Designing a minibinder against a Eubacteriales carrier domain-containing protein

Target sequence: MELKDLIKVIERFIPDYRNSVTDETLLTDLGLSSLDMMILICEIEKIYKIDIDLTMLKNIKTVKDFYAAVIQ

Starting binder, 84 residues: SEYERRLEELKEVAAEQAALEPGSLEGLAEKIETLEAALEDAASVRVEAAADPNVPQSVKQLAKSVYQSIYDVYKEAVEEYENN

Backbone model:
Amino acid sequence: MELKDLIKVIERFIPDYRNSVTDETLLTDLGLSSLDMMILICEIEKIYKIDIDLTMLKNIKTVKDFYAAVIQ
Amino acid sequence: SEYERRLEELKEVAAEQAALEPGSLEGLAEKIETLEAALEDAASVRVEAAADPNVPQSVKQLAKSVYQSIYDVYKEAVEEYENN
Repeated sequence: MELKDLIKVIERFIPDYRNSVTDETLLTDLGLSSLDMMILICEIEKIYKIDIDLTMLKNIKTVKDFYAAVIQ
Repeated sequence: SEYERRLEELKEVAAEQAALEPGSLEGLAEKIETLEAALEDAASVRVEAAADPNVPQSVKQLAKSVYQSIYDVYKEAVEEYENN
């Protein structure tokens, strides 16, 4: 799974976001609720057949941080 | 365990909602709201179980499976709502 793949999945949840999503984008700027985050995680787990470590979510601020948690 | 009890209740909700065929968009919206509440509860169980070192791996895996099952029912209901 590449970073660009993660960004494409995220963009499906925020069709009205006016800026480009990059690895430096703050997740709080995307307006994703806690439920949205869990749905996004579930989509990723099903598409890529991986287990995401949910204990790492507390320390995630940017898209890059999220990607680092995903590829663990 | 208490996690297993909560997860069994959530499985029952998912099964009941999956079998429900609302006759109106209002009924479908209510189904979606019920499933959203179940997703939030299942997410809470999954996060709590993941963080607890005393919880067996089988229970952590069950929590993941239950969450994903509810999500499948939820996604189907949302798609149906969007197509009407």

The site on this carrier domain-containing protein is mostly helical. The target's Leu35, Met38, Ile39, Cys42 and Leu54 form a nonpolar patch, bordered by the charged Glu43, Glu45, Lys46 and Asp51. The binder meets it with its second and third helices.

Every structure and every change in binding described here is computed, not measured. Each candidate is made from the best design so far, called the baseline, and compared with it.

1. The binder's Arg46, in the second helix, rests against the target's Met38 and Leu54 and forms a salt bridge with Glu45. Does methionine in place of Arg46 improve binding? No, the prediction is a regression. The candidate has no reliable bound position from which to read contacts, but losing the charge pair is a plausible cause.

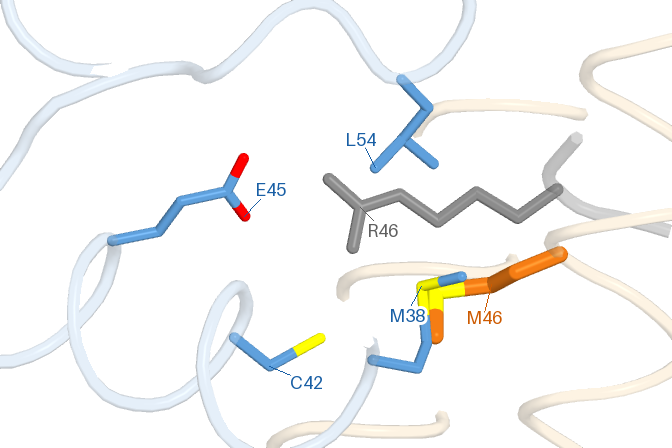
Methionine in place of Arg46, with the old side chain gray, the new one orange, and the target's Met38, Cys42, Glu45 and Leu54 blue. These views use one predicted model apiece and draw its polar contacts as dashes; the text goes by what most predictions agree on, which may be fewer bonds.

2. In the third helix, the binder's Tyr71 lies against the target's Ile39, Cys42 and Glu43, hydrogen bonding to the last. Is binding up, down or flat with leucine in place of Tyr71 and tyrosine in place of the salt-bridging Arg46? Far down, as modelled. The binder's placement is uncertain, and this candidate alone cannot divide the blame.

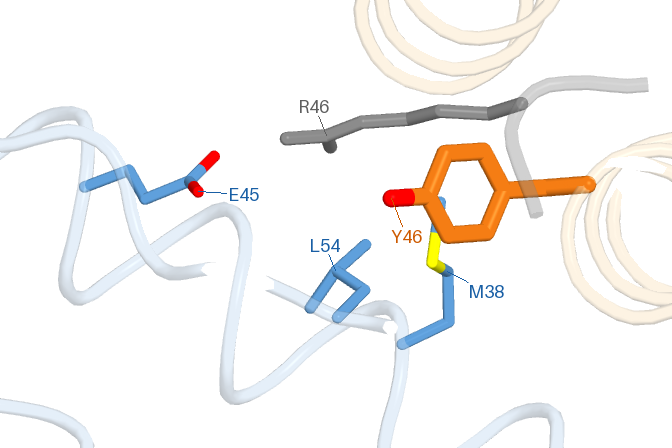
Tyrosine in place of Arg46, with the target's Met38, Glu45 and Leu54.

3. The binder's Tyr74, in the third helix, only grazes the target's Ile39. Does threonine in place of Tyr74, together with leucine in place of Arg46, cost anything? Yes, much predicted binding is lost. No dependable complex emerges. Removing arginine's bridge to the target's Glu45 is again a suspect, though threonine may contribute.

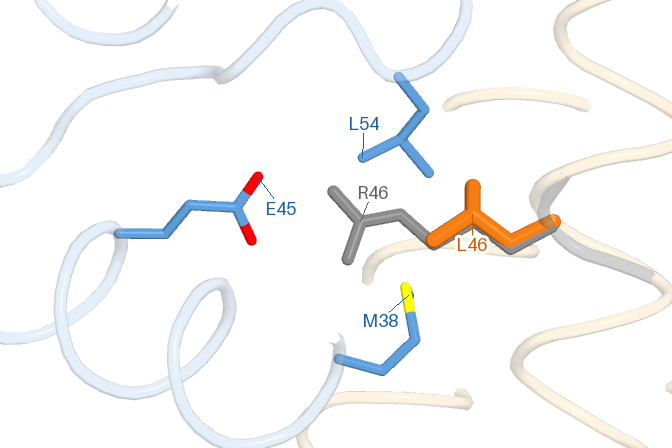
Leucine in place of Arg46, laid onto the baseline's pose, with the target's Met38, Glu45 and Leu54.

4. In the binder's third helix, Lys64 pairs with the target's Asp51, while Tyr67 touches the target's Met38 and Cys42 and hydrogen bonds to the backbone of Met38 and Ile39. How do methionine in place of Lys64 and tryptophan in place of Tyr67 change affinity? They are expected to lower it. The bound arrangement is unresolved; the lost charge, the larger ring or both could be responsible.

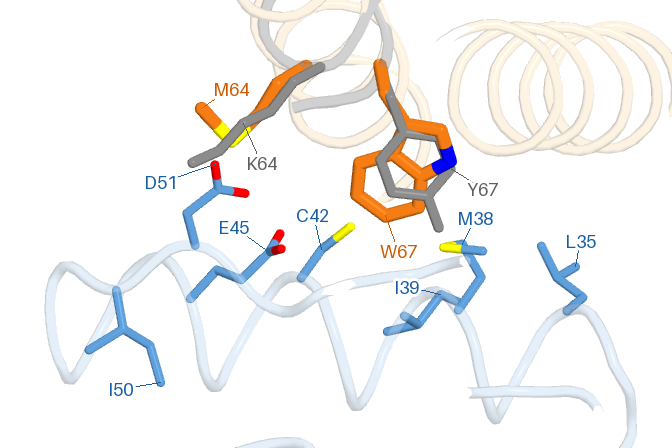
Tryptophan in place of Tyr67 and methionine in place of Lys64, with target residues including Met38, Ile39, Cys42 and Asp51.

5. Phenylalanine in place of Tyr67 removes the hydroxyl that bonds to the target's backbone and keeps the ring. Does it make the binder stickier? Yes, far stickier by prediction, and this becomes the baseline. The ring now nestles among the target's Leu35, Met38, Ile39 and Cys42, which probably suit a wholly nonpolar group better. Elsewhere, the binder's Ala50 reaches the target's Leu54, and its Lys64 touches the target's Glu45 and bonds to the backbone of Ile50. The binder's Gln68 loses its hydrogen bond to that glutamate.

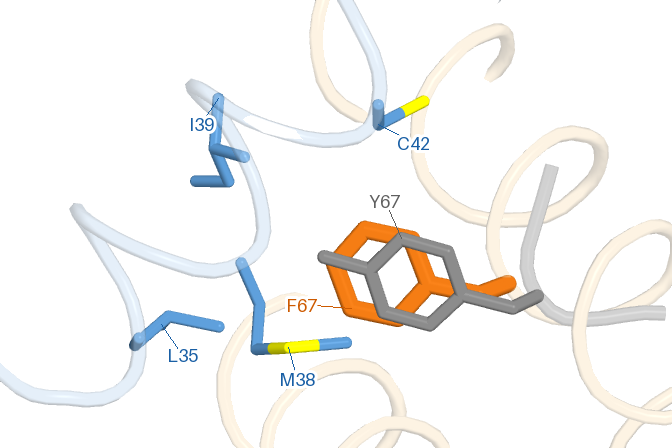
Phenylalanine in place of Tyr67, with the target's Leu35, Met38, Ile39 and Cys42.

6. The binder's third-helix Gln68 touches the target's Cys42, and its Tyr71 spans the target's Ile39, Cys42 and Glu43. Are valine in place of Gln68 and glutamate in place of Tyr71 an improvement? No, computed binding regresses. Valine finds no lasting contact, and glutamate touches Ile39 but sits near the negative Glu43. The binder's Asp72 also loses its salt bridge to the target's Lys46. Repulsion is a plausible cause, though neither mutation is isolated.

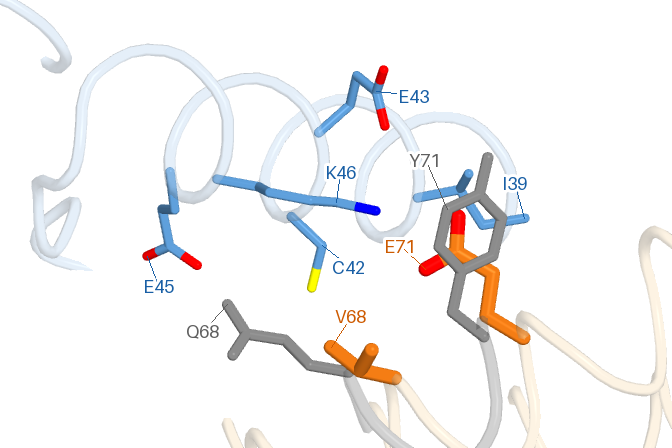
Glutamate in place of Tyr71 and valine in place of Gln68, with the target's Ile39, Cys42, Glu43, Glu45 and Lys46.

7. Up, down or flat: binding with only leucine in place of Tyr71, which hydrogen bonds to the target's Glu43? Flat in the prediction, so the baseline stays. Leucine keeps contact with the target's Ile39 and Cys42 and gives up Glu43, suggesting that the ring and its hydrogen bond are dispensable.

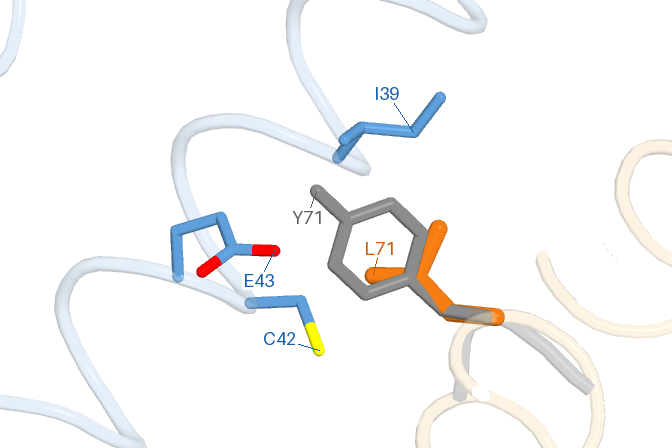
Leucine in place of Tyr71, with the target's Ile39, Cys42 and Glu43.

8. The binder's Asn54 lies in a loop and makes no consistent contact with the target. Does glutamate in place of Asn54 cost anything? No, modelled binding holds, and the baseline is unchanged. Glutamate likewise finds no partner, so its charge is probably too distant to matter.

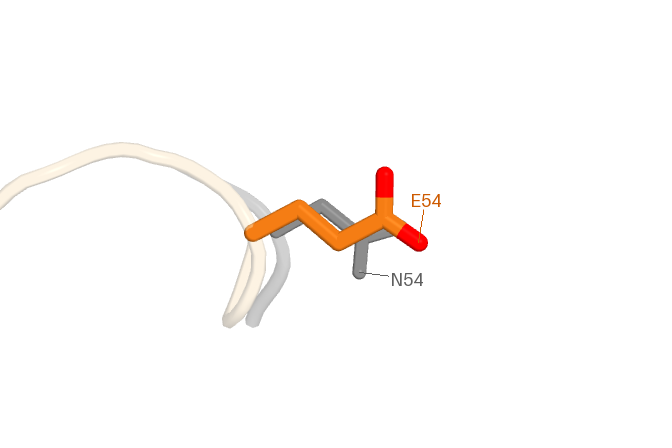
Glutamate in place of Asn54, with no target residue near enough to draw.

9. The binder's Val47, in the second helix, brushes the target's Met38 and Leu54. How does threonine in place of Val47, combined with leucine in place of Tyr71, change affinity? It is expected to stay about level, and neither mutation is kept. Threonine brushes only Met38, and leucine again meets the target's Ile39 and Cys42. The binder's Lys64 trades its backbone bond for a salt bridge to the target's Glu45. Valine's light contacts seem to count for little.

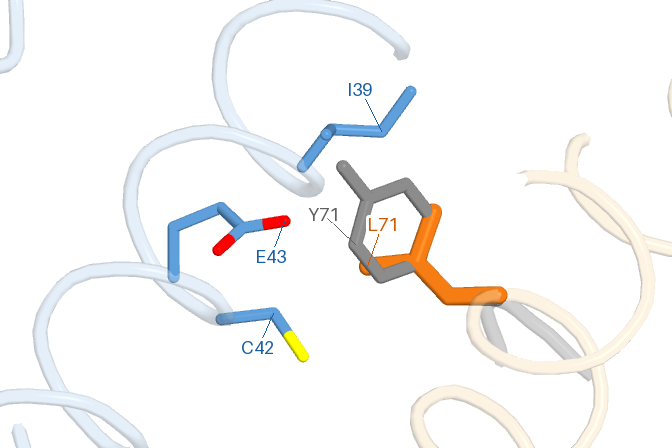
Leucine in place of Tyr71, beside the target's Ile39, Cys42 and Glu43.

10. The binder's second-helix Glu36 just reaches the target's Leu35, while its Tyr71 still covers the target's Ile39, Cys42 and Glu43. Do lysine in place of Glu36 and asparagine in place of Tyr71 make it stickier? Yes, it is predicted to be stickier, and both enter the baseline. Lysine settles against Leu35, perhaps using its long hydrocarbon stem, and asparagine retains only Cys42. The gain could come from either mutation or both.

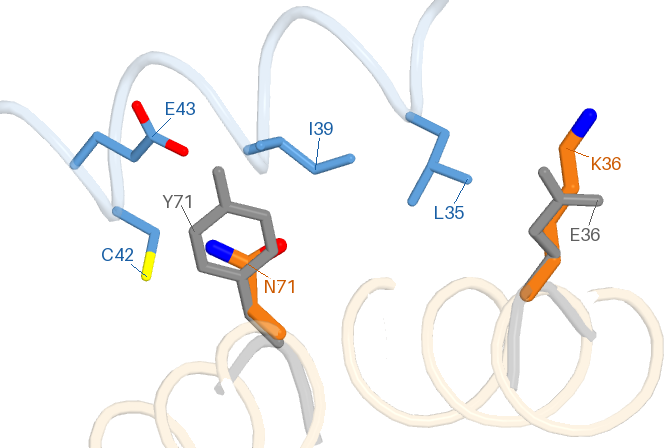
Asparagine in place of Tyr71 and lysine in place of Glu36, with the target's Leu35, Ile39, Cys42 and Glu43.

11. The binder's Arg46 now bridges the target's Glu45 and Asp51 while lying against Met38 and Leu54. Is lysine in place of Arg46 an improvement? No, it is a large predicted regression. Lysine keeps those contacts except Asp51, and the binder's Lys64 swaps its backbone bond for a bridge to the target's Glu45. Charge alone seems insufficient: arginine's broad guanidinium group can span two acids more readily than an amine can.

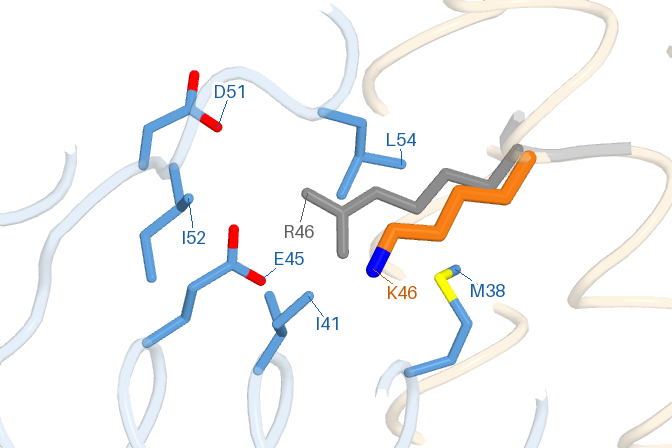
Lysine in place of Arg46, with target residues including Met38, Glu45, Asp51 and Leu54.

12. The binder's Lys75, in the third helix, lies along the target's Glu43 and forms a salt bridge with it. Is binding up, down or flat with asparagine in place of Lys75? Down, as computed. Asparagine hydrogen bonds to Glu43, but a short neutral amide apparently cannot replace lysine's charge and packing.

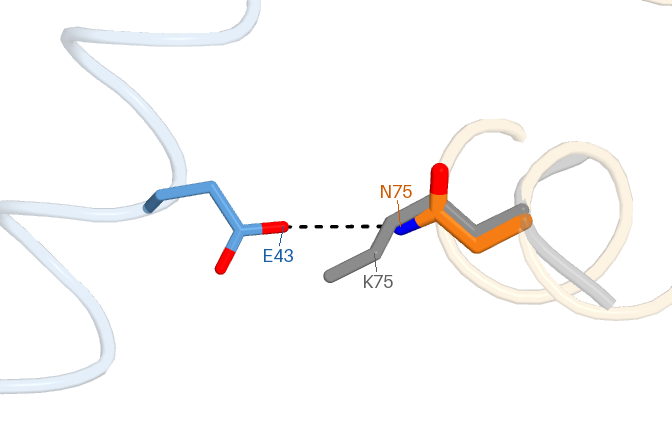
Asparagine in place of Lys75, with the target's Glu43.

13. In this baseline, the binder's Val47 rests on the target's Met38. Does threonine in place of Val47 cost anything on its own? No, predicted binding holds, though the mutation is not kept. Threonine skims the target's Met38 and Leu54, and the binder's Arg46 loses contact with that methionine. Threonine's valine-like shape may explain the tolerance.

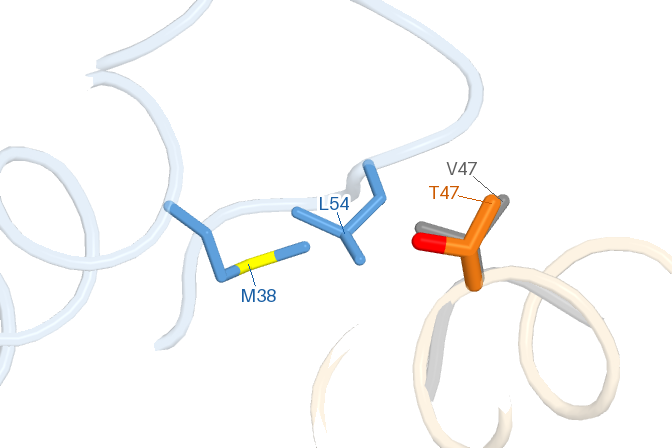
Threonine in place of Val47, with the target's Met38 and Leu54.

14. The binder's Phe67 contacts the target's Leu35, Met38, Ile39 and Cys42. How does tyrosine in place of Phe67 change affinity in this setting? It is predicted to lower it sharply. The backbone hydrogen bonds return, but the ring stops packing against Leu35 and Ile39, although the binder's Leu39 picks up the latter. As candidate 5 suggests, those bonds probably cannot repay the cost of a hydroxyl in nonpolar surroundings.

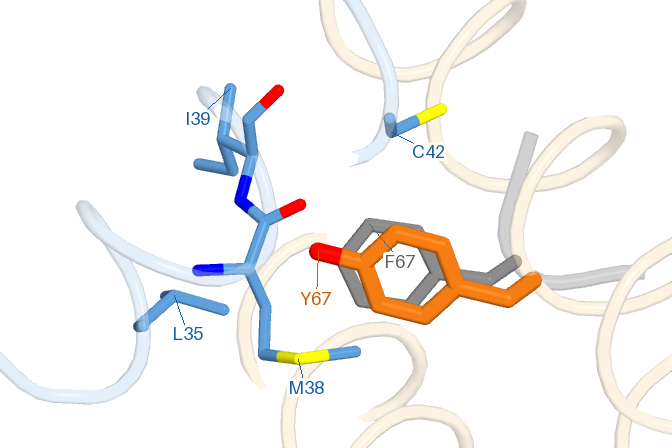
Tyrosine in place of Phe67, with the target's Leu35, Met38, Ile39 and Cys42.

15. The binder's Arg46 and Lys64 both engage the target's Glu45 and Asp51, and the lysine also bonds to the target's Ile50 backbone. Do tryptophan in place of Arg46 and histidine in place of Lys64 make the binder stickier? No, less sticky as modelled. Tryptophan covers the target's Met38, Cys42 and Leu54. Histidine touches Asp51, and both it and the binder's Gln68 hydrogen bond to the target's Glu45. These contacts probably fail to offset the salt bridges lost at both positions.

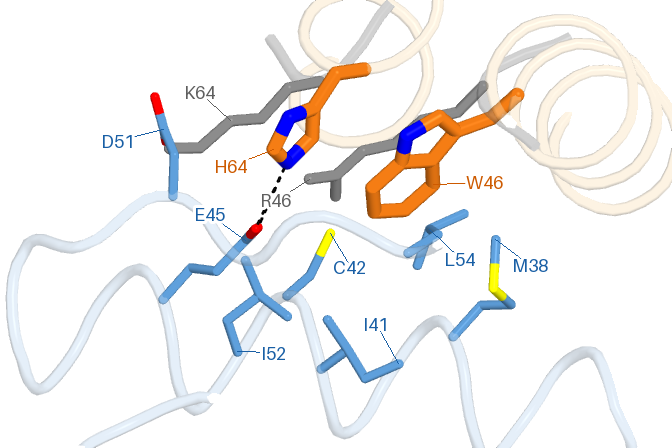
Tryptophan in place of Arg46 and histidine in place of Lys64, with target residues including Met38, Cys42, Glu45, Asp51 and Leu54.

16. Is threonine in place of Arg46, the partner of the target's Met38, Leu54, Glu45 and Asp51, an improvement? No, predicted binding regresses. Threonine reaches only Met38. The binder's Lys64 now bridges to the target's Glu45, touches Leu54 and moves its backbone bond from Ile50 to Ile52. Arginine's lost reach and charge likely matter, though the contacts do not clearly explain why lysine fares worse than threonine.

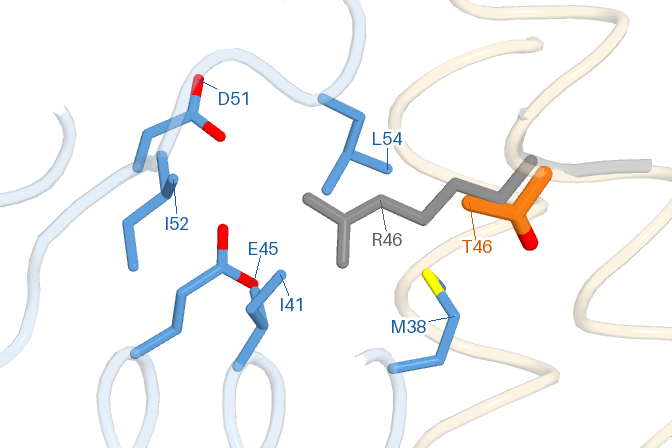
Threonine in place of Arg46, with target residues including Met38, Glu45, Asp51, Ile52 and Leu54.

17. The binder's Ala43, in the second helix, sits against the target's Met38. Up, down or flat: binding with asparagine in place of Ala43? Far down in the prediction. Asparagine still touches Met38, and the binder's Leu39 gains the target's Ile39, so the contacts do not explain the drop. A larger, polar group may fit poorly against methionine.

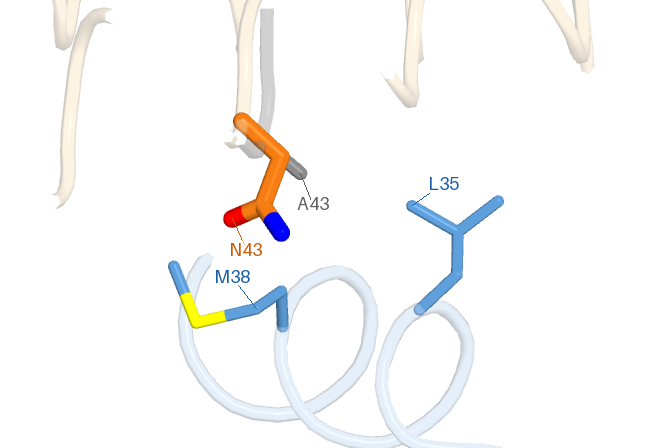
Asparagine in place of Ala43, with the target's Leu35 and Met38.

The best design is candidate 10, with lysine in place of Glu36, phenylalanine in place of Tyr67 and asparagine in place of Tyr71. It is predicted to bind far better than the starting binder, and its interface is modelled with confidence.

Final sequence: SEYERRLEELKEVAAEQAALEPGSLEGLAEKIETLKAALEDAASVRVEAAADPNVPQSVKQLAKSVFQSINDVYKEAVEEYENN

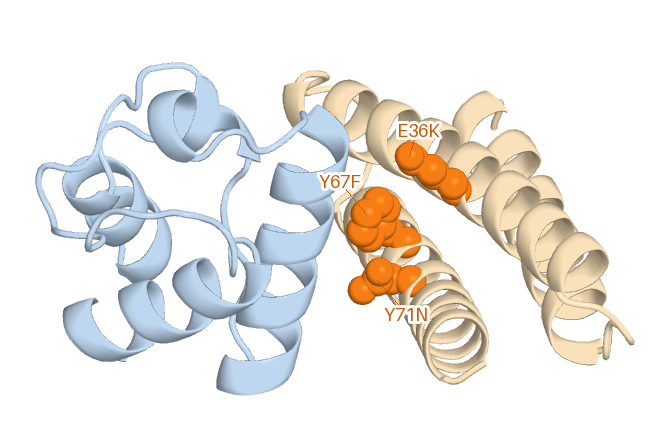
The whole final complex, with the target pale blue, the binder pale orange and the side chains that differ from the start as orange spheres.

The predictions favor a nonpolar center with charged partners around it. On the binder, that means phenylalanine at 67 against the target's Leu35, Met38, Ile39 and Cys42, and a small alanine at 43 against the target's Met38. They favor arginine at 46 to span the target's Glu45 and Asp51, and lysine at 75 for the target's Glu43. The binder's Lys64 and Asp72 supply further salt bridges, although their separate worth is untested, and its Lys36 and Asn71 are favored as a pair.

The binder appears to tolerate threonine at 47, glutamate at 54 and leucine at 71. The predictions argue against replacing its Arg46, even with lysine, adding a hydroxyl at 67, putting asparagine at 43 or 75 and, less certainly, placing a negative charge beside the target's Glu43.